The target was a MoaD/ThiS family protein from Halomarina, or possibly one domain of it. The site considered here joined a charged helical surface to a less polar patch of strand and a neighboring loop. The binder was a nanobody, numbered sequentially along its chain rather than by an antibody scheme. None of these designs was made or assayed, and all structures and binding effects are predictions.

Target sequence: MSTRVGGMDAGATTTETTVGVGIELTGLSLVRAGVSRAQMALPEGATVVDAVDRLADKHGDPVRPALLSGSRLRQDTVALRRTREGWERVPGSEELAHGDRIRFQVSN

Starting nanobody: QVQLVESGGGLVQAGDSLRVSCAGSGFTFRLYAMGWFRQAPGKEREFVASINHDGSTNYADSVRGRFTISRDNAESMMYLQMNSLKPEDTAVYYCAADFGSTRGATSPEDFEYWGQGTQVTVSS

The predicted pose of the binder on its target:
């Protein structure tokens, strides 16, 4: 029997490798996308842009143009990852880890 | 909108091979686990095979060694190669997508989106 919860694999045989991440949008990013928060599971190795694609699959068309230009974050948009000391800016190509919290906002 | 469209079903004889395909659109195909299910008349829909985002696979015991699931993320396609077909393989075959991807899905309840199905009939 394969048992899996929250990206943890207690068995020694088959593994499913997913990472659970929290997403929030603030300010103009929230206004543009129409979504303020989401919790999602992504495959291991998924990036910040993959999280946006997953968000768009669930919430519809406004999400991608709100956050992306092509395959990258919009030039006016930053992704911030929560750290113990605060928030650090990360690129759209940044690989996500289980438990990551990512905030999208428009930068000045 | 999410769409899953199966194709490639047909009538074949026992021992033959057949490939069915599933085209996905309206979602980022490579991020999701995908599966094949089948339903014969008067029976419950049953798991056939699944393939995770990382390419790892699971098979029902009744098809292991005869069926091969695969995916082409660049073309948003999933395939089921069915070899050594038996009359008991006769069913409507359904493509399904598991947007949860966190569960190693083998039950119908784990899949949120379904195709309309393609009929496979294996005569003896």
């Amino acid at each position: 029997m394969s048992t899996r919860v929250g990206g943890m694999d207690a068995g020694a045989t088959t593994t499913e490798t997913t990472v659970g991440v929290g997403i929030e949008l603030t300010g103009l990013s929230l206004v543009r996308a129409g979504v303020s928060r989401a919790q999602m599971a992504l495959p291991e190795g998924a990036t910040v842009v993959d999280a946006v694609d997953r968000l768009a699959d669930k919430h519809g068309d406004p999400v991608r143009p709100a956050l992306l230009s092509g395959s990258r974050l919009r030039q006016d948009t930053v992704a911030l990852r929560r750290t113990r000391e605060g928030w650090e800016r990360v690129p759209g190509s940044e690989e996500l880890a289980h438990g990551d919290r990512i905030r999208f906002q428009v930068s000045n | 909108q999410v769409q899953l469209v199966e194709s490639g079903g047909g009538l074949v004889q026992a021992g033959d091979s057949l490939r069915v395909s599933c085209a996905g659109s309206g979602f980022t195909f490579r991020l999701y686990a995908m599966g094949w299910f089948r339903q014969a008349p008067g029976k419950e829909r049953e798991f056939v095979a699944s393939i995770n985002h990382d390419g790892s696979t699971n098979y029902a015991d009744s098809v292991r060694g005869r069926f091969t699931i695969s995916r082409d993320n660049a073309e948003s396609m999933m395939y089921l190669q069915m070899n050594s077909l038996k009359p008991e393989d006769t069913a409507v075959y359904y493509c399904a997508a598991d947007f949860g991807s966190t569960r190693g899905a083998t039950s119908p309840e784990d899949f949120e989106y379904w195709g309309q199905g393609t009929q496979v009939t294996v005569s003896s």

The starting nanobody, for which no reliable binding mode emerged, served as the initial baseline.

The first step, F27L+D54N+F99D+G100L, was predicted to make the nanobody bind far better, and it became the baseline. A defined complex appeared. In CDR3, Leu100 rested against target Thr18, Ala41, Leu42 and Pro43, a largely nonpolar patch suited to a leucine, while Asp99 formed a backbone hydrogen bond with target Arg54. Leu27 in CDR1 only grazed target Asp57, as Asn54 in CDR2 did target Thr17. The CDR3 edits made the more substantial contacts, but this step could not divide the credit.

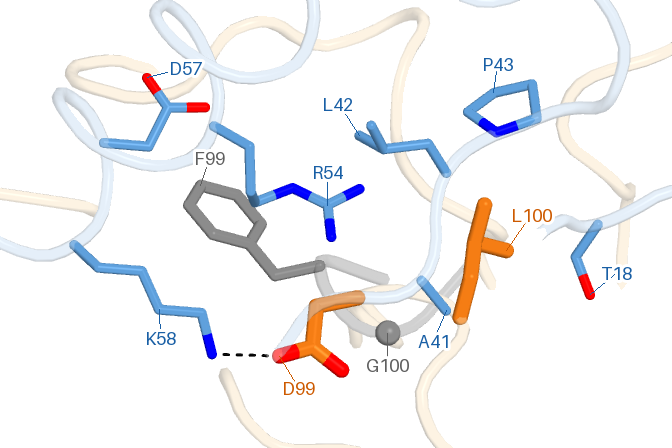
G100L and F99D near target Thr18, Ala41, Leu42, Pro43, Arg54 and Lys58, with old side chains in gray, new ones in orange and target residues in blue. Dashes in these pictures mark polar contacts in a single prediction; only those that persist from model to model count as bonds in the text.

G26S+L31M+Y32F+Y113D, compared with the baseline, was predicted to reduce affinity greatly, leaving no credible complex. In CDR1, Leu31 had lain against target Pro43, Asp50, Asp53 and Arg54, and Tyr32 had leaned on Arg54 while hydrogen bonding to Asp57. Binder Gly26 and Tyr113 had been marginal. A more flexible side chain at 31 or the missing hydroxyl at 32 could have been responsible, but the edits were not separated here.

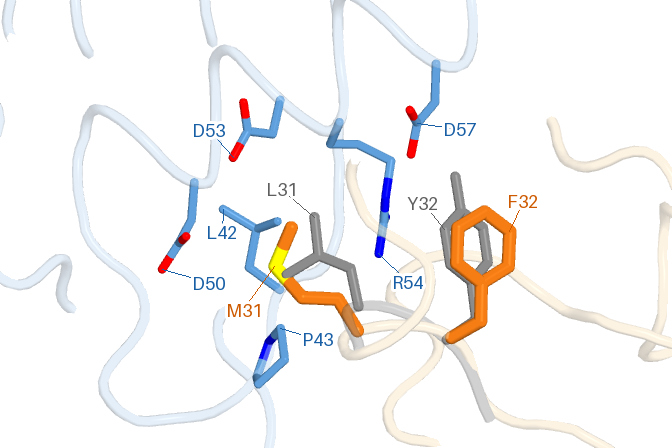
L31M and Y32F laid onto the earlier design's pose, near target Pro43, Asp50, Asp53, Arg54 and Asp57.

In this binder, the CDR3 edit R103E reduced predicted binding. Arg103 had brushed target Thr15, whereas Glu103 found no lasting partner, and the nanobody settled differently. So faint a contact explains little, although a negative charge may have been unwelcome near target Glu16.

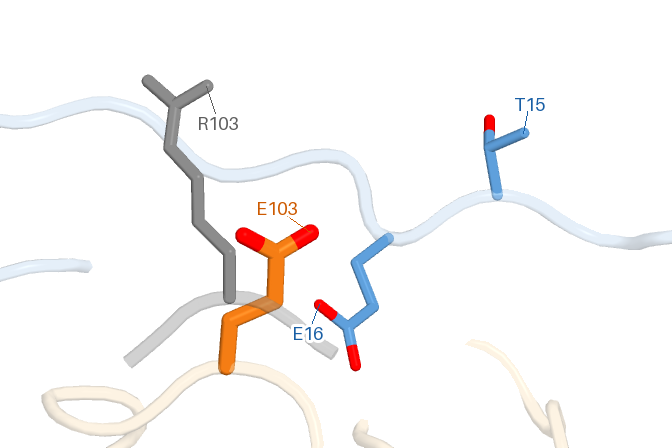
R103E beside target Thr15 and Glu16.

The binder with T28V, in CDR1, was expected to hold the target less avidly than the baseline. Thr28 had sat against target Asp53 and hydrogen bonded to Asp57 through both backbone and side chain. Valine, similar in shape but lacking the hydroxyl, kept only the Asp53 contact. As the binder repositioned, its Asn52 gained packing and a hydrogen bond with target Glu16, and its Tyr113 bonded to the Asp57 backbone, while its His53 left target Thr17. These gains apparently did not repay the losses.

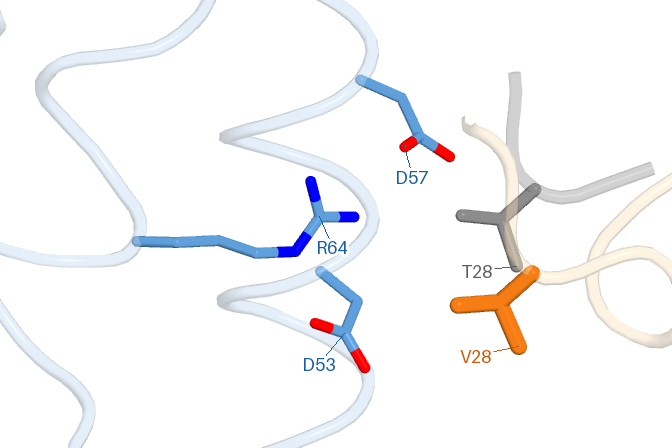
T28V near target Asp53, Asp57 and Arg64.

G26Y+L27N+S56I+S101L made the modelled binding far worse, with no dependable placement on the target. Binder Gly26 and Leu27 had only skimmed target Asp57, and Ser56 in CDR2 and Ser101 in CDR3 had no consistent partners. Lost contacts therefore did not explain the result, and no single edit could be blamed.

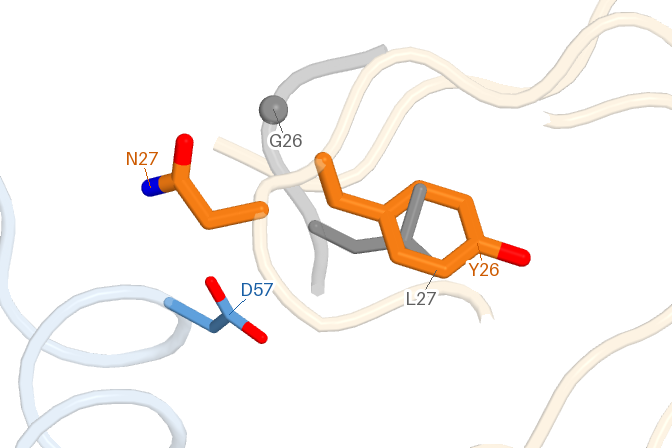
L27N and G26Y laid onto the earlier design's pose, near target Asp57.

G26H, compared with the baseline, was predicted to enhance affinity, and it was carried forward as the new baseline. This CDR1 histidine made only the same glancing contact with target Asp57 as glycine had, so the gain had no evident direct cause. The binder did shift, and replacing a flexible glycine may have altered how the loop sat.

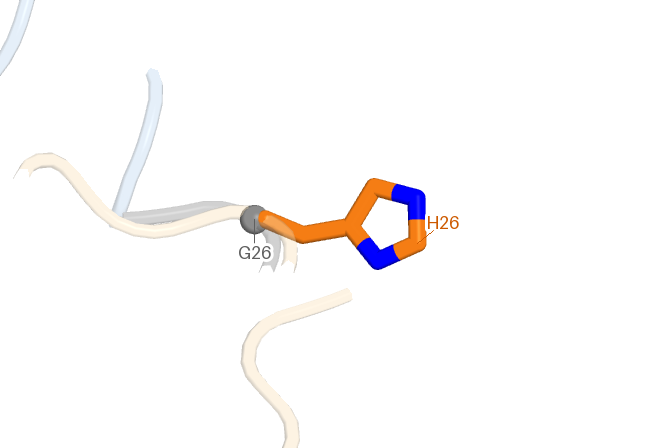
G26H, with the old binder laid onto the new pose and no target residue close enough to be drawn.

In this binder, L31A sharply reduced predicted binding, and no trustworthy complex remained. In the current baseline, Leu31 nestled among target Leu42, Pro43, Asp50 and Arg54, with a backbone hydrogen bond to Arg54. Alanine could in principle keep a backbone bond, but its methyl group probably could not fill the space between strand and helix.

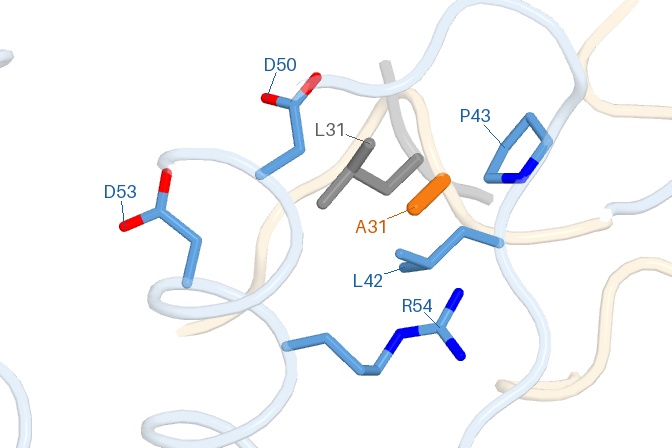
L31A among target Leu42, Pro43, Asp50, Asp53 and Arg54.

The binder with Y113Q, in CDR3, was expected to bind far less avidly than the baseline. Tyr113 had lightly touched target Asp57 and Lys58, and glutamine retained just the Asp57 contact. That small difference did not account for so large a drop. The aromatic ring may instead have supported the binder's own loops.

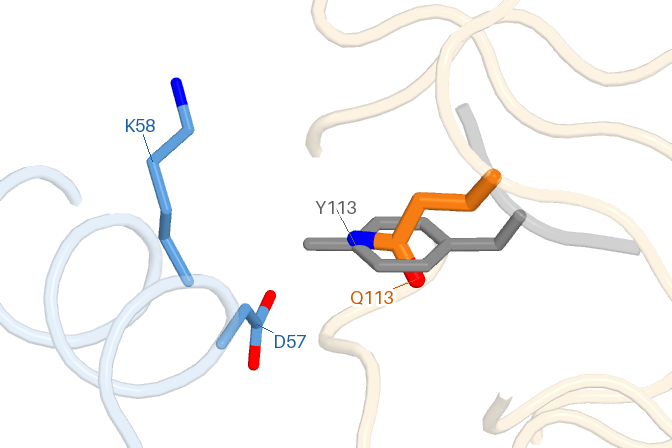
Y113Q beside target Asp57 and Lys58.

D99F, a return to the starting residue, was predicted to make the nanobody bind far worse, and the complex could no longer be placed reliably. Besides its backbone bond with target Arg54, Asp99 formed a salt bridge with Lys58 in this baseline. Phenylalanine removed the charge and brought a bulky ring to a basic stretch of helix. The reversal suggested that F99D had contributed to the first step's gain.

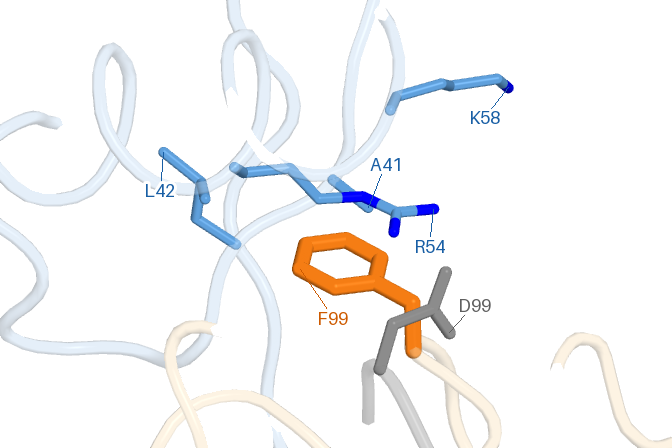
D99F near target Ala41, Leu42, Arg54 and Lys58.

Y32F, compared with the baseline, was predicted to lower affinity severely, with no convincing binding mode. Tyr32 had pressed against target Arg54 and Asp57 and hydrogen bonded to the latter. Since phenylalanine keeps the ring, the hydroxyl was the likely essential feature. This edit might alone have been enough to sink the earlier combination that contained it.

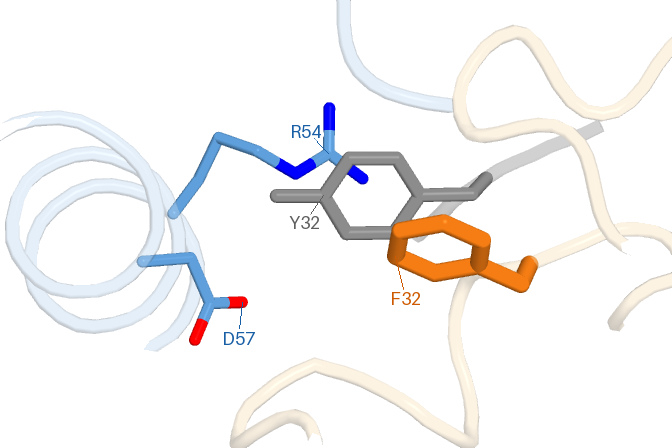
Y32F beside target Arg54 and Asp57.

In this binder, L31N greatly weakened computed binding and left the complex undefined. Asparagine is close to leucine in size, but its amide would be poorly satisfied against target Leu42 and Pro43. The position thus seemed to need nonpolar character as well as bulk.

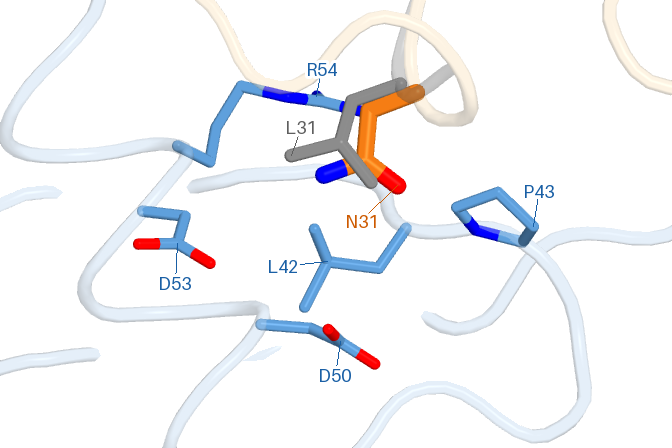
L31N among target Leu42, Pro43, Asp50, Asp53 and Arg54.

The binder with L100M was expected to bind much less avidly than the baseline. Methionine still lay against target Thr18 and Ala41, but it lost Leu42 and Pro43, and the binder moved. Being hydrophobic was apparently insufficient, and leucine's branched end probably covered the patch better than a slender, flexible chain.

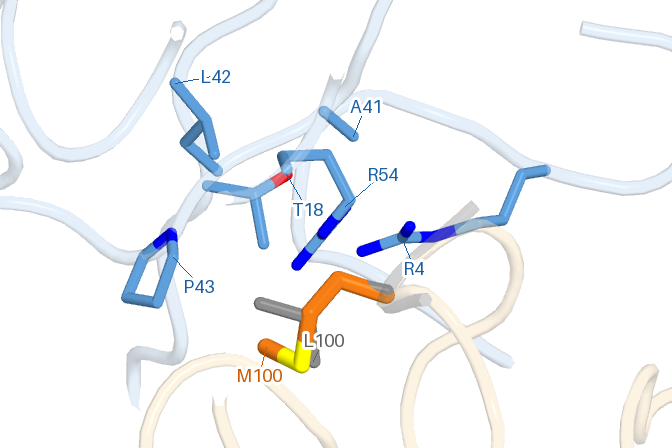
L100M near target Thr18, Ala41, Leu42, Pro43 and Arg54.

L27I+L31V+L100G+G104M made the predicted binding far worse, and no plausible complex emerged. The combination shortened or removed both Leu31 and Leu100, which shared target Leu42 and Pro43. Binder Leu27 had been peripheral and Gly104 in CDR3 had no regular partner. Lost nonpolar packing was a reasonable explanation, though the individual costs were unresolved.

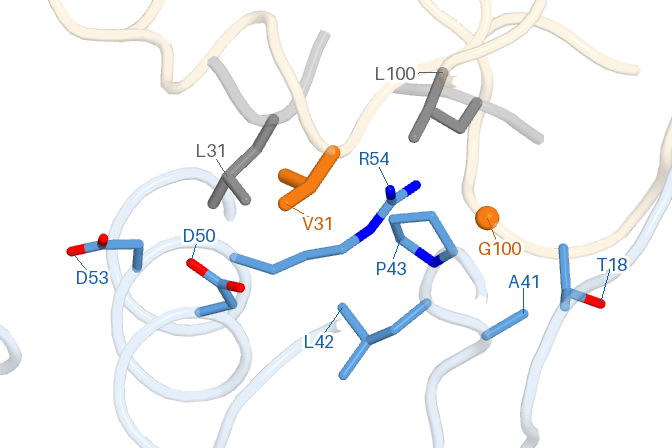
L31V and L100G near target Thr18, Ala41, Leu42, Pro43, Asp50 and Arg54.

L31V alone, compared with the baseline, was predicted to reduce affinity greatly, again without a reliable complex. Valine is nonpolar but shorter than leucine, and it branches next to the backbone, so it probably could not reach target Leu42 and Pro43 in the same way. Together with alanine and asparagine, it pointed to a need for leucine's particular reach, shape and chemistry.

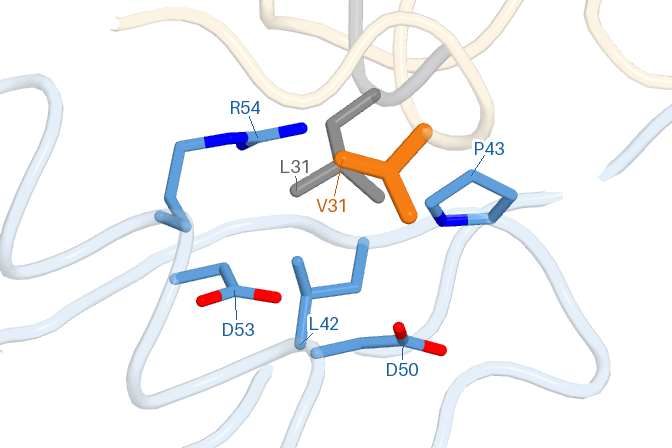
L31V among target Leu42, Pro43, Asp50, Asp53 and Arg54.

In this binder, L100G alone strongly reduced predicted binding. A complex persisted, but the restored glycine merely grazed target Thr18 and Ala41 and no longer met Leu42 or Pro43. Methionine had lost those same partners, which supported the inference that covering the whole patch mattered, and that G100L had contributed to the first step's gain.

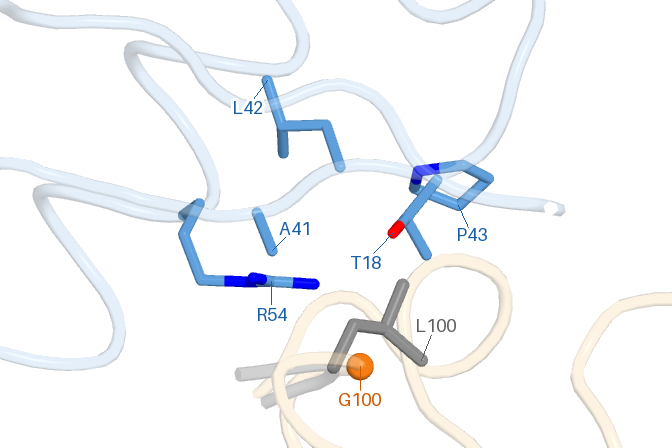
L100G near target Thr18, Ala41, Leu42, Pro43 and Arg54.

The binder with L27D was expected to bind far less avidly than the baseline, and it had no well-defined position on the target. Leu27 had made only slight contact with target Asp57, too little to explain the loss. Aspartate may have been repelled by that acidic surface, or it may have disturbed CDR1 by replacing a hydrophobic support.

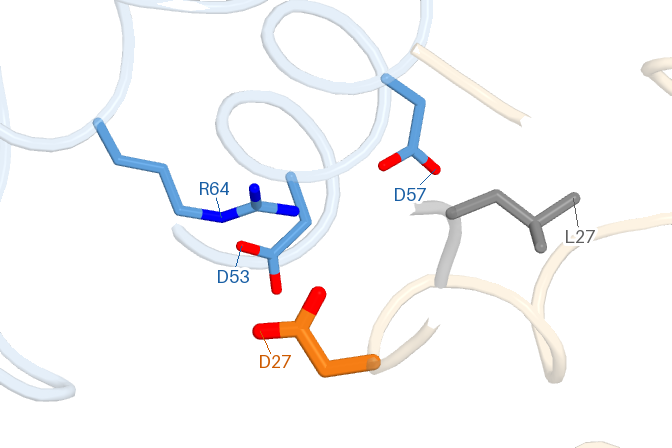
L27D laid onto the earlier design's pose, near target Asp53, Asp57 and Arg64.

H26G+L27F+L31F+L100G was predicted to make the nanobody bind far worse, with no credible complex. It restored the starting residues at 26, 27 and 100 and put a large ring where Leu31 had fitted between strand and helix. Since L100G was already costly alone and G26H had helped, the result could not show whether either phenylalanine was tolerated.

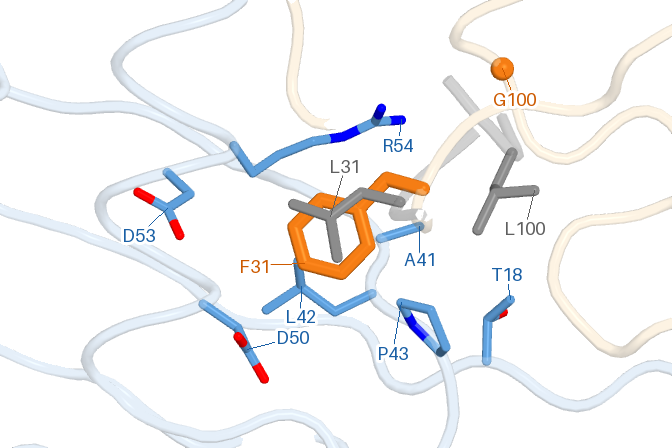
L31F and L100G near target Thr18, Ala41, Leu42, Pro43, Asp50 and Arg54.

The best design overall was therefore G26H+F27L+D54N+F99D+G100L. It was predicted to bind far better than the start, although its modelled interface carried only moderate confidence.

Final nanobody: QVQLVESGGGLVQAGDSLRVSCAGSHLTFRLYAMGWFRQAPGKEREFVASINHNGSTNYADSVRGRFTISRDNAESMMYLQMNSLKPEDTAVYYCAADDLSTRGATSPEDFEYWGQGTQVTVSS

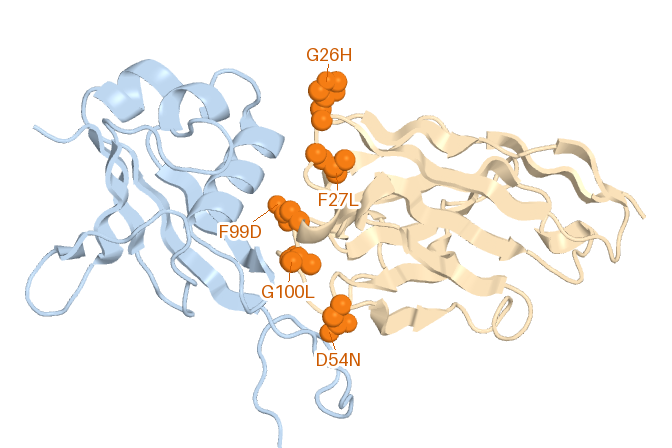
The whole final complex, with the target in pale blue, the binder in pale orange and side chains that differ from the start as orange spheres.

For this target, the predictions favored leucines at binder positions 31 and 100, meeting over target Leu42 and Pro43, with Leu100 extending to Thr18 and Ala41. Along the helix they favored hydroxyl groups on binder Thr28 and Tyr32 for target Asp57, with Thr28 also bonding to Arg64, and an aspartate at 99 for Lys58. Other modelled contacts were never tested by an edit: binder Arg30 formed salt bridges with target Asp50 and Asp53, Glu112 paired with Lys58, His53 met Pro43 and the Thr17 backbone, and framework Val2 lay against Asp57.

The predictions disfavored shorter or polar residues at 31, glycine or methionine at 100, loss of either hydroxyl, phenylalanine at 99, and the acidic replacements tried at 27 and 103. They also favored keeping binder His26, Leu27 and Tyr113 despite their faint contacts, so a residue at the edge of this interface was not necessarily free to change.